The target is large ribosomal subunit protein bL21.

Target sequence: MMEYAVIEFKGCEYRVKENDVITVQKVDKKEGENVEIDTVLLVRKGDKTLVGTPYVEGARVIARVLGDRKTPKIIAFKFKRRKNYKRKKGHRQILTELKIEKIIS

Starting binder sequence: SPAARRRREQDRIVRIAGAHFPKNREFFVELARIVFEEQGPDAAAAMREIKRELAGVPEYVRPLDEVDRLVQ

Predicted starting complex, target first:
Amino acid sequence: MMEYAVIEFKGCEYRVKENDVITVQKVDKKEGENVEIDTVLLVRKGDKTLVGTPYVEGARVIARVLGDRKTPKIIAFKFKRRKNYKRKKGHRQILTELKIEKIIS
Amino acid sequence: SPAARRRREQDRIVRIAGAHFPKNREFFVELARIVFEEQGPDAAAAMREIKRELAGVPEYVRPLDEVDRLVQ
């Protein structure tokens, strides 16, 4: 039986199933701590679909923090002669990897 | 084969949906996939039911019309 959810977390959406690892904006939690996400837009269990209006009432996703990581430096340059590009100088974001432990619906 | 043709059409619909919805993209892509997986009359019934259930969410009304067009 395949079960998955579409969740909203920190302004982004993720399609997740149990044991997936997703990368999200930094969460102020330590490795091994749980994150409970109740902003669930949709849950599919086999042939059954629960659609939120906008959130599925009573649904939750339990995730475990695996750790943080820095993204590679991202520098987007256009031709220097045409635009001031330097305001977008590289900044490495800190992201958090979450393992999806359980989808409750 | 008919199955291969339907899978190619599903992939096309998912790709177009993924490029079309700037807000709630994963949600609407997944709705399009679900509706397309229903066959024939069942897909139309699923789309009608989804539109009815989500009519109370104004920001979804136009995107749902687009999903409907994509899965036709």

All structures here are computer models, and the effects on binding are predicted from them rather than measured.

What does R33A, in the binder's second helix, do to the starting design?

Predicted affinity decreases sharply. Binder R33 sits near target R15, so alanine might seem to relieve a repulsion between positive charges, yet the variant has no reliable modelled placement on the target. The contacts do not explain this loss. The starting design remains the parent sequence, on which variants are built until one improves on it.

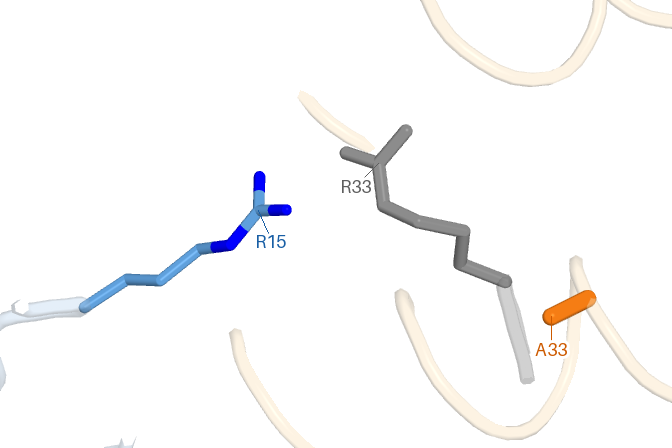
R33A near target R15, overlaid on the parent's pose, with the old side chain gray, the new one orange and target residues blue. The close-ups each come from a single predicted structure, whose polar contacts are dashed; the text follows the consensus of the predictions, so the two can differ.

How does E30Y+R33D, a pair of mutations in that same helix, fare?

It is expected to reduce affinity greatly. In the parent, binder E30 hydrogen-bonds to target Y4, rests against Y4 and V6, and forms a salt bridge with R15. Tyrosine cannot supply that negative charge, aspartate reverses the charge at binder position 33, and no convincing complex emerges. Either mutation, or both, could be responsible.

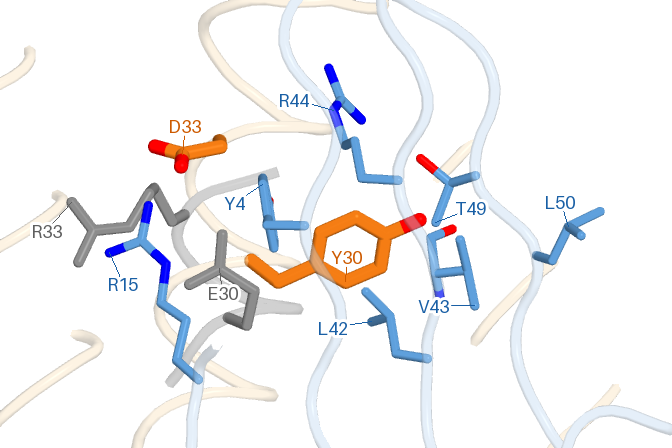
E30Y+R33D overlaid on the parent's pose, with target residues including Y4, R15, L42 and R44.

What follows from Y60T in the binder's fourth helix?

A large decrease in predicted affinity follows. Binder Y60 only grazes target L41, G52 and P54, but with the much smaller threonine the binding arrangement becomes uncertain. Such light contacts hardly account for the effect, so the ring may also support the binder's own structure.

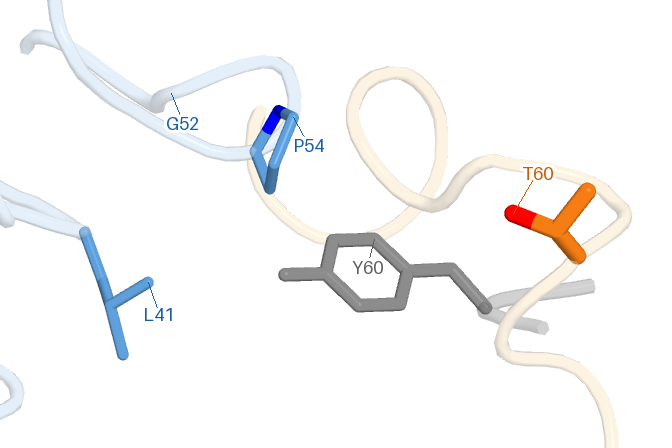
Y60T superimposed on the parent's pose, beside target L41, G52 and P54.

Does I13L+P41G, in the binder's first helix and a loop, change the prediction?

Yes, predicted affinity increases greatly, and this variant becomes the parent sequence. Neither position holds a consistent contact with the target, before or after. Elsewhere, binder L31 and E53 gain contact with target V51, binder L54 leaves target V51 and T53, and binder R33 is no longer close to target R15. The mutations may act indirectly by adjusting how the helices sit, although their contributions cannot be separated.

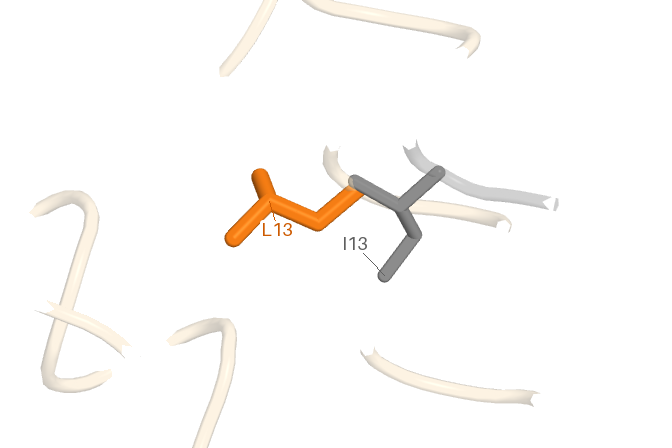
I13L, with the old binder overlaid on the new pose and no target residue near enough to be drawn.

What happens with R25V+F27D, early in the second helix?

Predicted affinity falls steeply. Binder R25 and F27 both make backbone hydrogen bonds to target E13, and the F27 ring lies against target L41, L42 and V51. The variant cannot be placed with confidence. Burying aspartate against this hydrophobic patch is a plausible cost, though valine, which favors helices less than arginine does, may contribute.

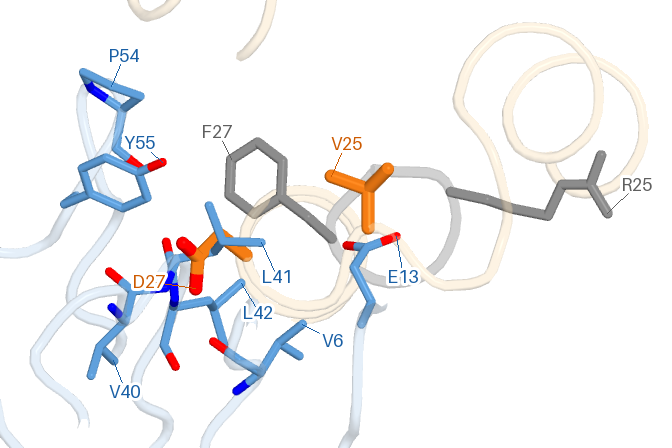
R25V+F27D overlaid on the parent's pose, with target residues including V6, E13, L41 and L42.

How does F27L compare with the parent sequence?

Predicted affinity is essentially unchanged, and the mutation is not carried forward. Leucine keeps contact with target L41 and L42 but loses V51 and the backbone hydrogen bond to E13. Binder N24 gains a hydrogen bond to target E13, while binder E30, I34 and E53 lose contact with target V6, L42 and V51, respectively. A smaller hydrophobic residue seems adequate here, perhaps helped by the new bond.

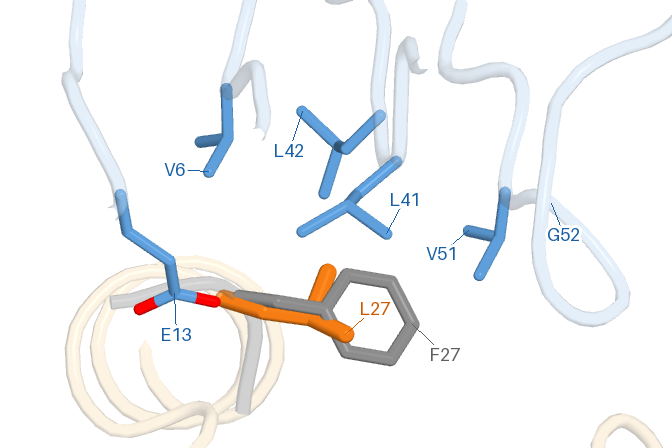
F27L among target V6, E13, L41, L42, V51 and G52.

What is the effect of N24D, in the loop before the binder's second helix?

This mutation is expected to reduce affinity severely. Binder N24 lightly brushes target E8, E13 and L41, whereas the aspartate variant finds no dependable position on the target. The two side chains are nearly the same size, which suggests that the trouble is a new negative charge beside two glutamates.

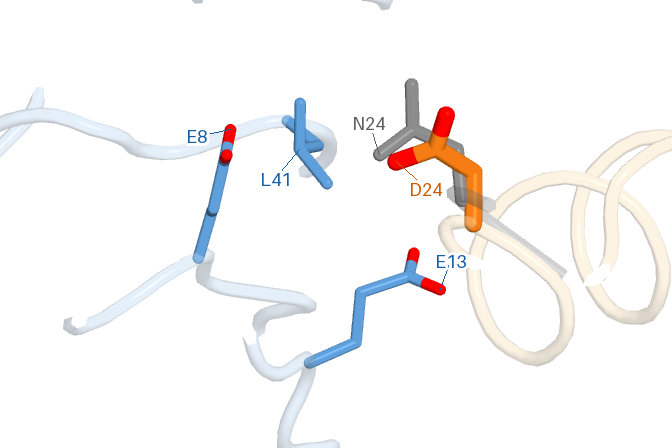
N24D superimposed on the parent's pose, near target E8, E13 and L41.

What does F27L+V57S do, with its second mutation in the loop after the binder's third helix?

It lowers predicted affinity substantially. Binder L27 retains target L41, L42 and the backbone bond to E13 but loses V51. Binder V57 sits against target T53, whereas serine only skims G52, T53 and P54. Because F27L alone is about neutral, the comparison points to V57S, at least in this pairing, probably through the loss of valine's nonpolar contact with the target loop.

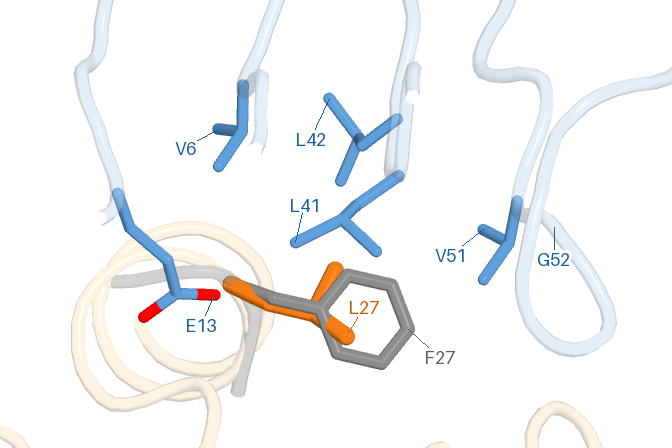
The F27L mutation of F27L+V57S, with target residues including E13, L41, L42 and V51.

Does E30D, which shortens a side chain but keeps its charge, make a difference?

Yes, predicted affinity decreases greatly. With aspartate, the model no longer settles on a reliable complex. Binder E30 probably needs its full length to hydrogen-bond to target Y4 and pair with R15 while lying against V6. Negative charge alone appears insufficient.

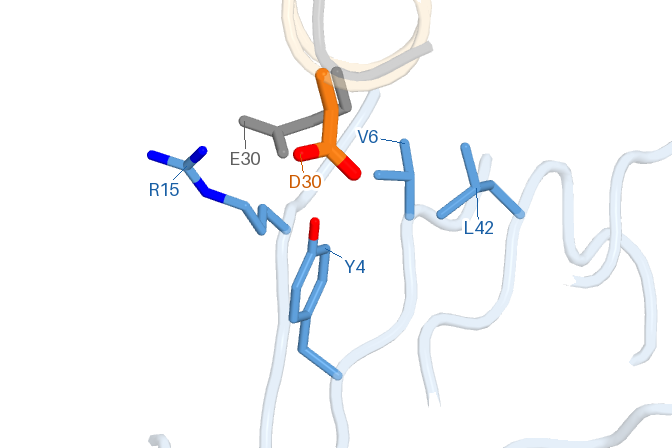
E30D overlaid on the parent's pose, with target Y4, V6, R15 and L42.

How does E9Y+F27L, spanning the binder's first two helices, turn out?

A large loss of affinity is predicted. Binder E9 has no persistent contact with the target, yet this variant lacks a well-defined binding mode. Since F27L is tolerated alone, E9Y or its combination with leucine is implicated. The interface contacts offer no explanation.

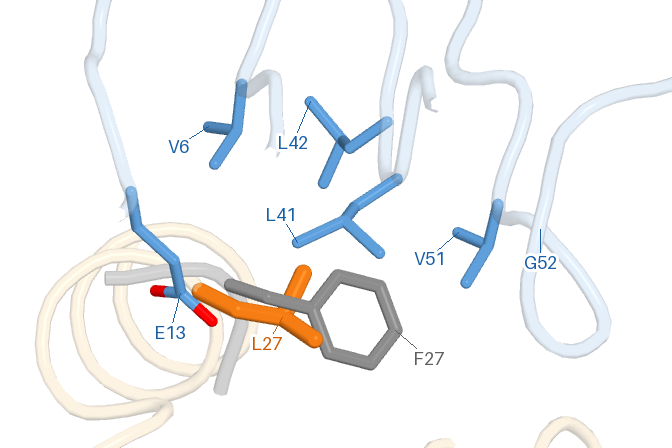
The F27L mutation of E9Y+F27L, with target residues including V6, L41, L42 and V51.

What about F27W, which exchanges one aromatic side chain for another?

Predicted affinity drops sharply. Phenylalanine fits against target L41, L42 and V51, but tryptophan leaves the binder's placement in doubt. Given that leucine is accepted, the likely problem is the size or shape of the double ring.

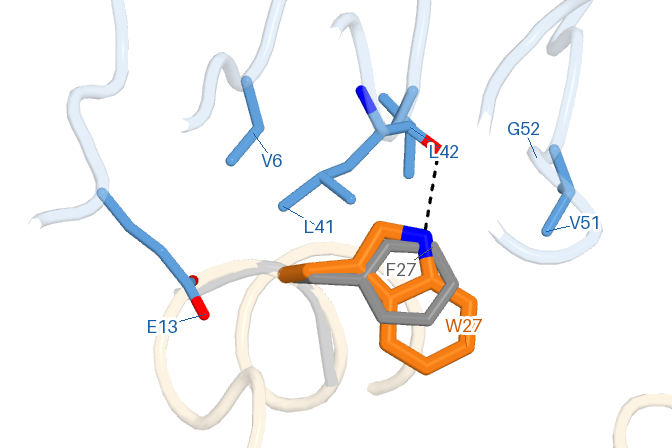
F27W beside target V6, E13, L41, L42, V51 and G52.

What does E26V, near the start of the second helix, do?

It is expected to enhance affinity, and it joins I13L+P41G in the parent sequence. Like the glutamate it replaces, binder V26 touches target E13 and makes a backbone hydrogen bond to it, but it also reaches target V6. The gain plausibly comes from adding a hydrophobic contact while removing a negative charge next to E13.

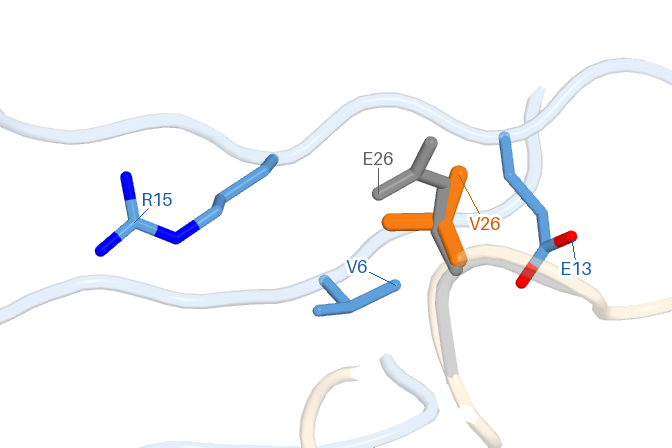
E26V with target V6, E13 and R15.

How does the design respond to L31P, within the second helix?

Its predicted affinity decreases dramatically. Binder L31 nestles against target L42 and V51, and the proline variant yields no trustworthy complex. Proline lacks the backbone NH needed for helical hydrogen bonding, so it probably distorts the main binding helix as well as removing leucine's contacts.

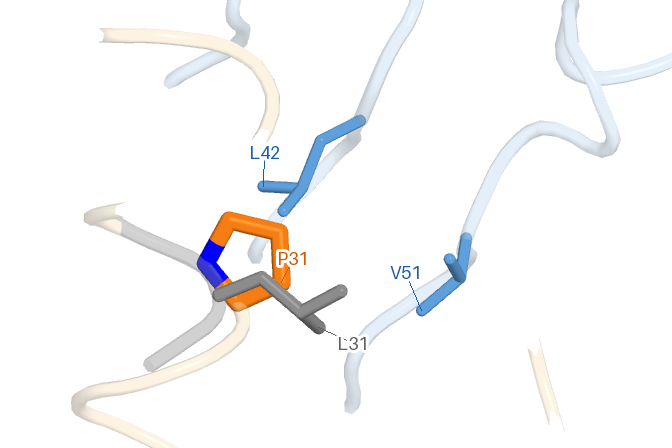
L31P superimposed on the parent's pose, beside target L42 and V51.

What results from F27E+V57Y?

The pair is expected to reduce affinity greatly. In the parent, binder F27 covers target L41, L42 and V51, and binder V57 meets target T53, but the variant's contacts cannot be reliably assigned. Glutamate is likely a poor match for the hydrophobic patch, and tyrosine may be too bulky at position 57. Neither is tested alone, so the cause stays open.

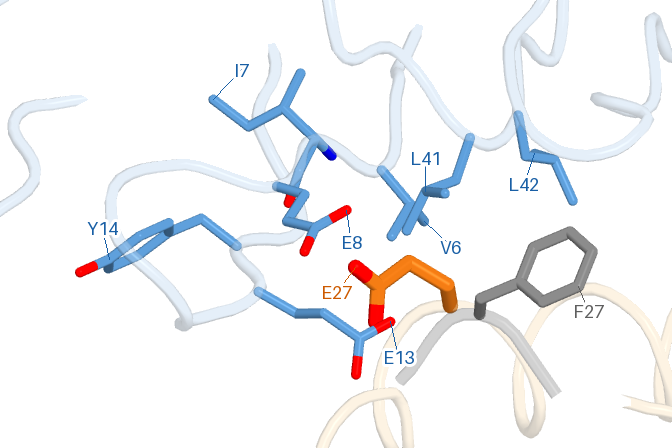
F27E from F27E+V57Y overlaid on the parent's pose, with target residues including E8, E13, L41 and L42.

Does K23R, in the loop before the second helix, alter the outlook?

Predicted affinity stays about level, so the parent sequence keeps lysine. Binder K23 has only glancing contact with target E13, whereas arginine forms a salt bridge with target E8. A new ion pair need not bring a net benefit, perhaps because both partners give up favorable interactions with water.

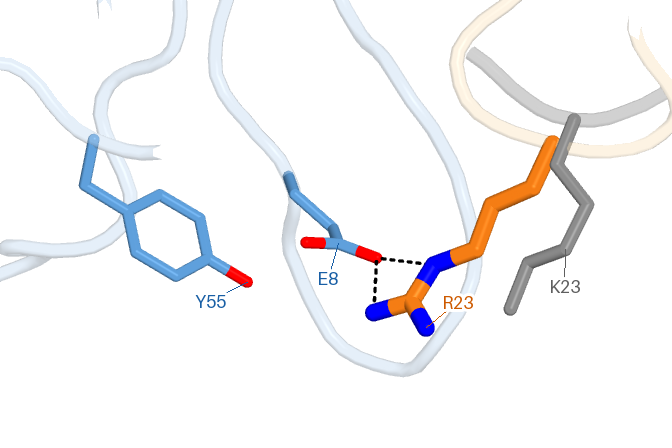
K23R near target E8 and Y55.

How does Y60R, in the fourth helix, affect the design?

It brings a steep decrease in predicted affinity. Arginine, like tyrosine, makes only marginal contact with target L41 and P54, but binder L31 and E53 both lose contact with target V51. Together with Y60T, this suggests that tyrosine helps position other parts of the binder in a way that neither polar replacement reproduces.

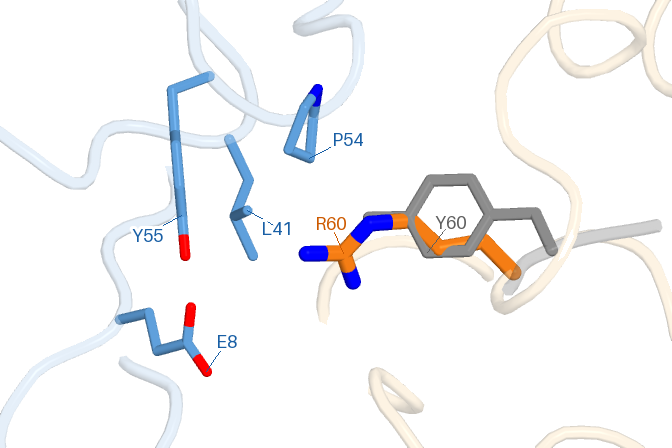
Y60R with target E8, L41, P54 and Y55.

What is the outcome of I34H, farther along the second helix?

Predicted affinity decreases. Binder I34 lies against target L42, R44 and T49. Histidine keeps the latter two contacts and adds hydrogen bonds to both, but loses L42. The new polar interactions apparently do not make up for isoleucine's hydrophobic fit.

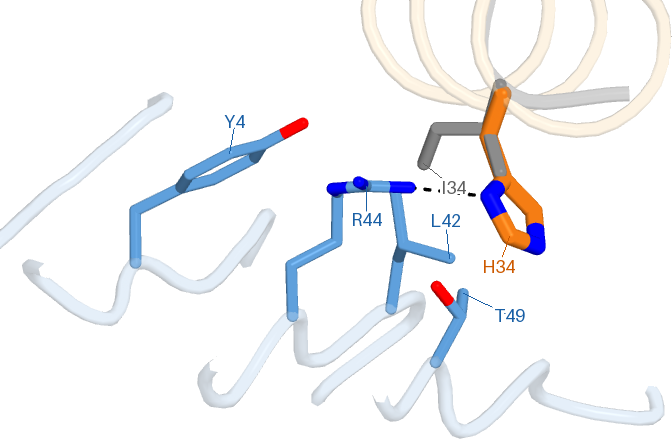
I34H among target Y4, L42, R44 and T49.

What is the outcome of N24R, in the loop leading into that helix?

Predicted affinity increases, and the mutation is kept. Where binder N24 only brushes target E13 and L41, arginine forms a salt bridge with target E8, lies along L41 and hydrogen-bonds to Y55. Set beside N24D, this suggests that the acidic surroundings favor a positive charge. The extra nonpolar contact and hydrogen bond may explain why arginine helps here but not at binder position 23.

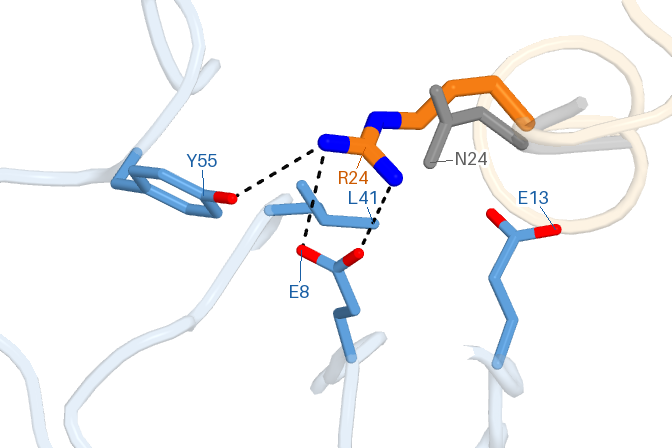
N24R with target E8, E13, L41 and Y55.

The best design overall is I13L+N24R+E26V+P41G, with a confidently modelled interface and much higher predicted affinity than the start.

Final binder sequence: SPAARRRREQDRLVRIAGAHFPKRRVFFVELARIVFEEQGGDAAAAMREIKRELAGVPEYVRPLDEVDRLVQ

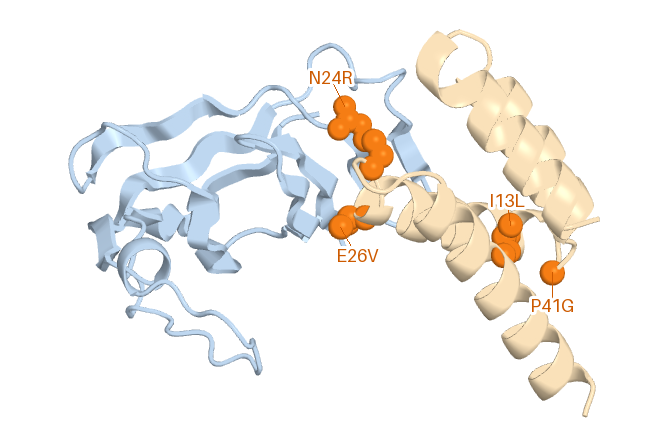
The whole final complex, with the target pale blue, the binder pale orange and the side chains that differ from the start as orange spheres.

The predictions favor a binder that lays its second helix against the target's strands. Binder F27, L31 and I34 cover the hydrophobic surface around target L42, with phenylalanine or leucine acceptable at position 27, and binder V26 extends that coverage to target V6. Polar interactions border this patch: binder positions 25 to 27 make backbone hydrogen bonds to target E13, a full-length glutamate at 30 reaches target Y4 and R15, and arginine at 24 engages target E8 and Y55. Binder E38, which is never varied, pairs with target R44.

Beyond that helix, the predictions favor keeping binder V57 against target T53 and carrying L13 and G41 together. They also favor retaining binder R33, Y60 and probably E9, although direct contacts say little about why. They disfavor negative charge at binder position 24 and probably at 26 and 27, tryptophan at 27, a shorter acid at 30, proline within the binding helix, and trading the hydrophobic contact at 34 for hydrogen bonds.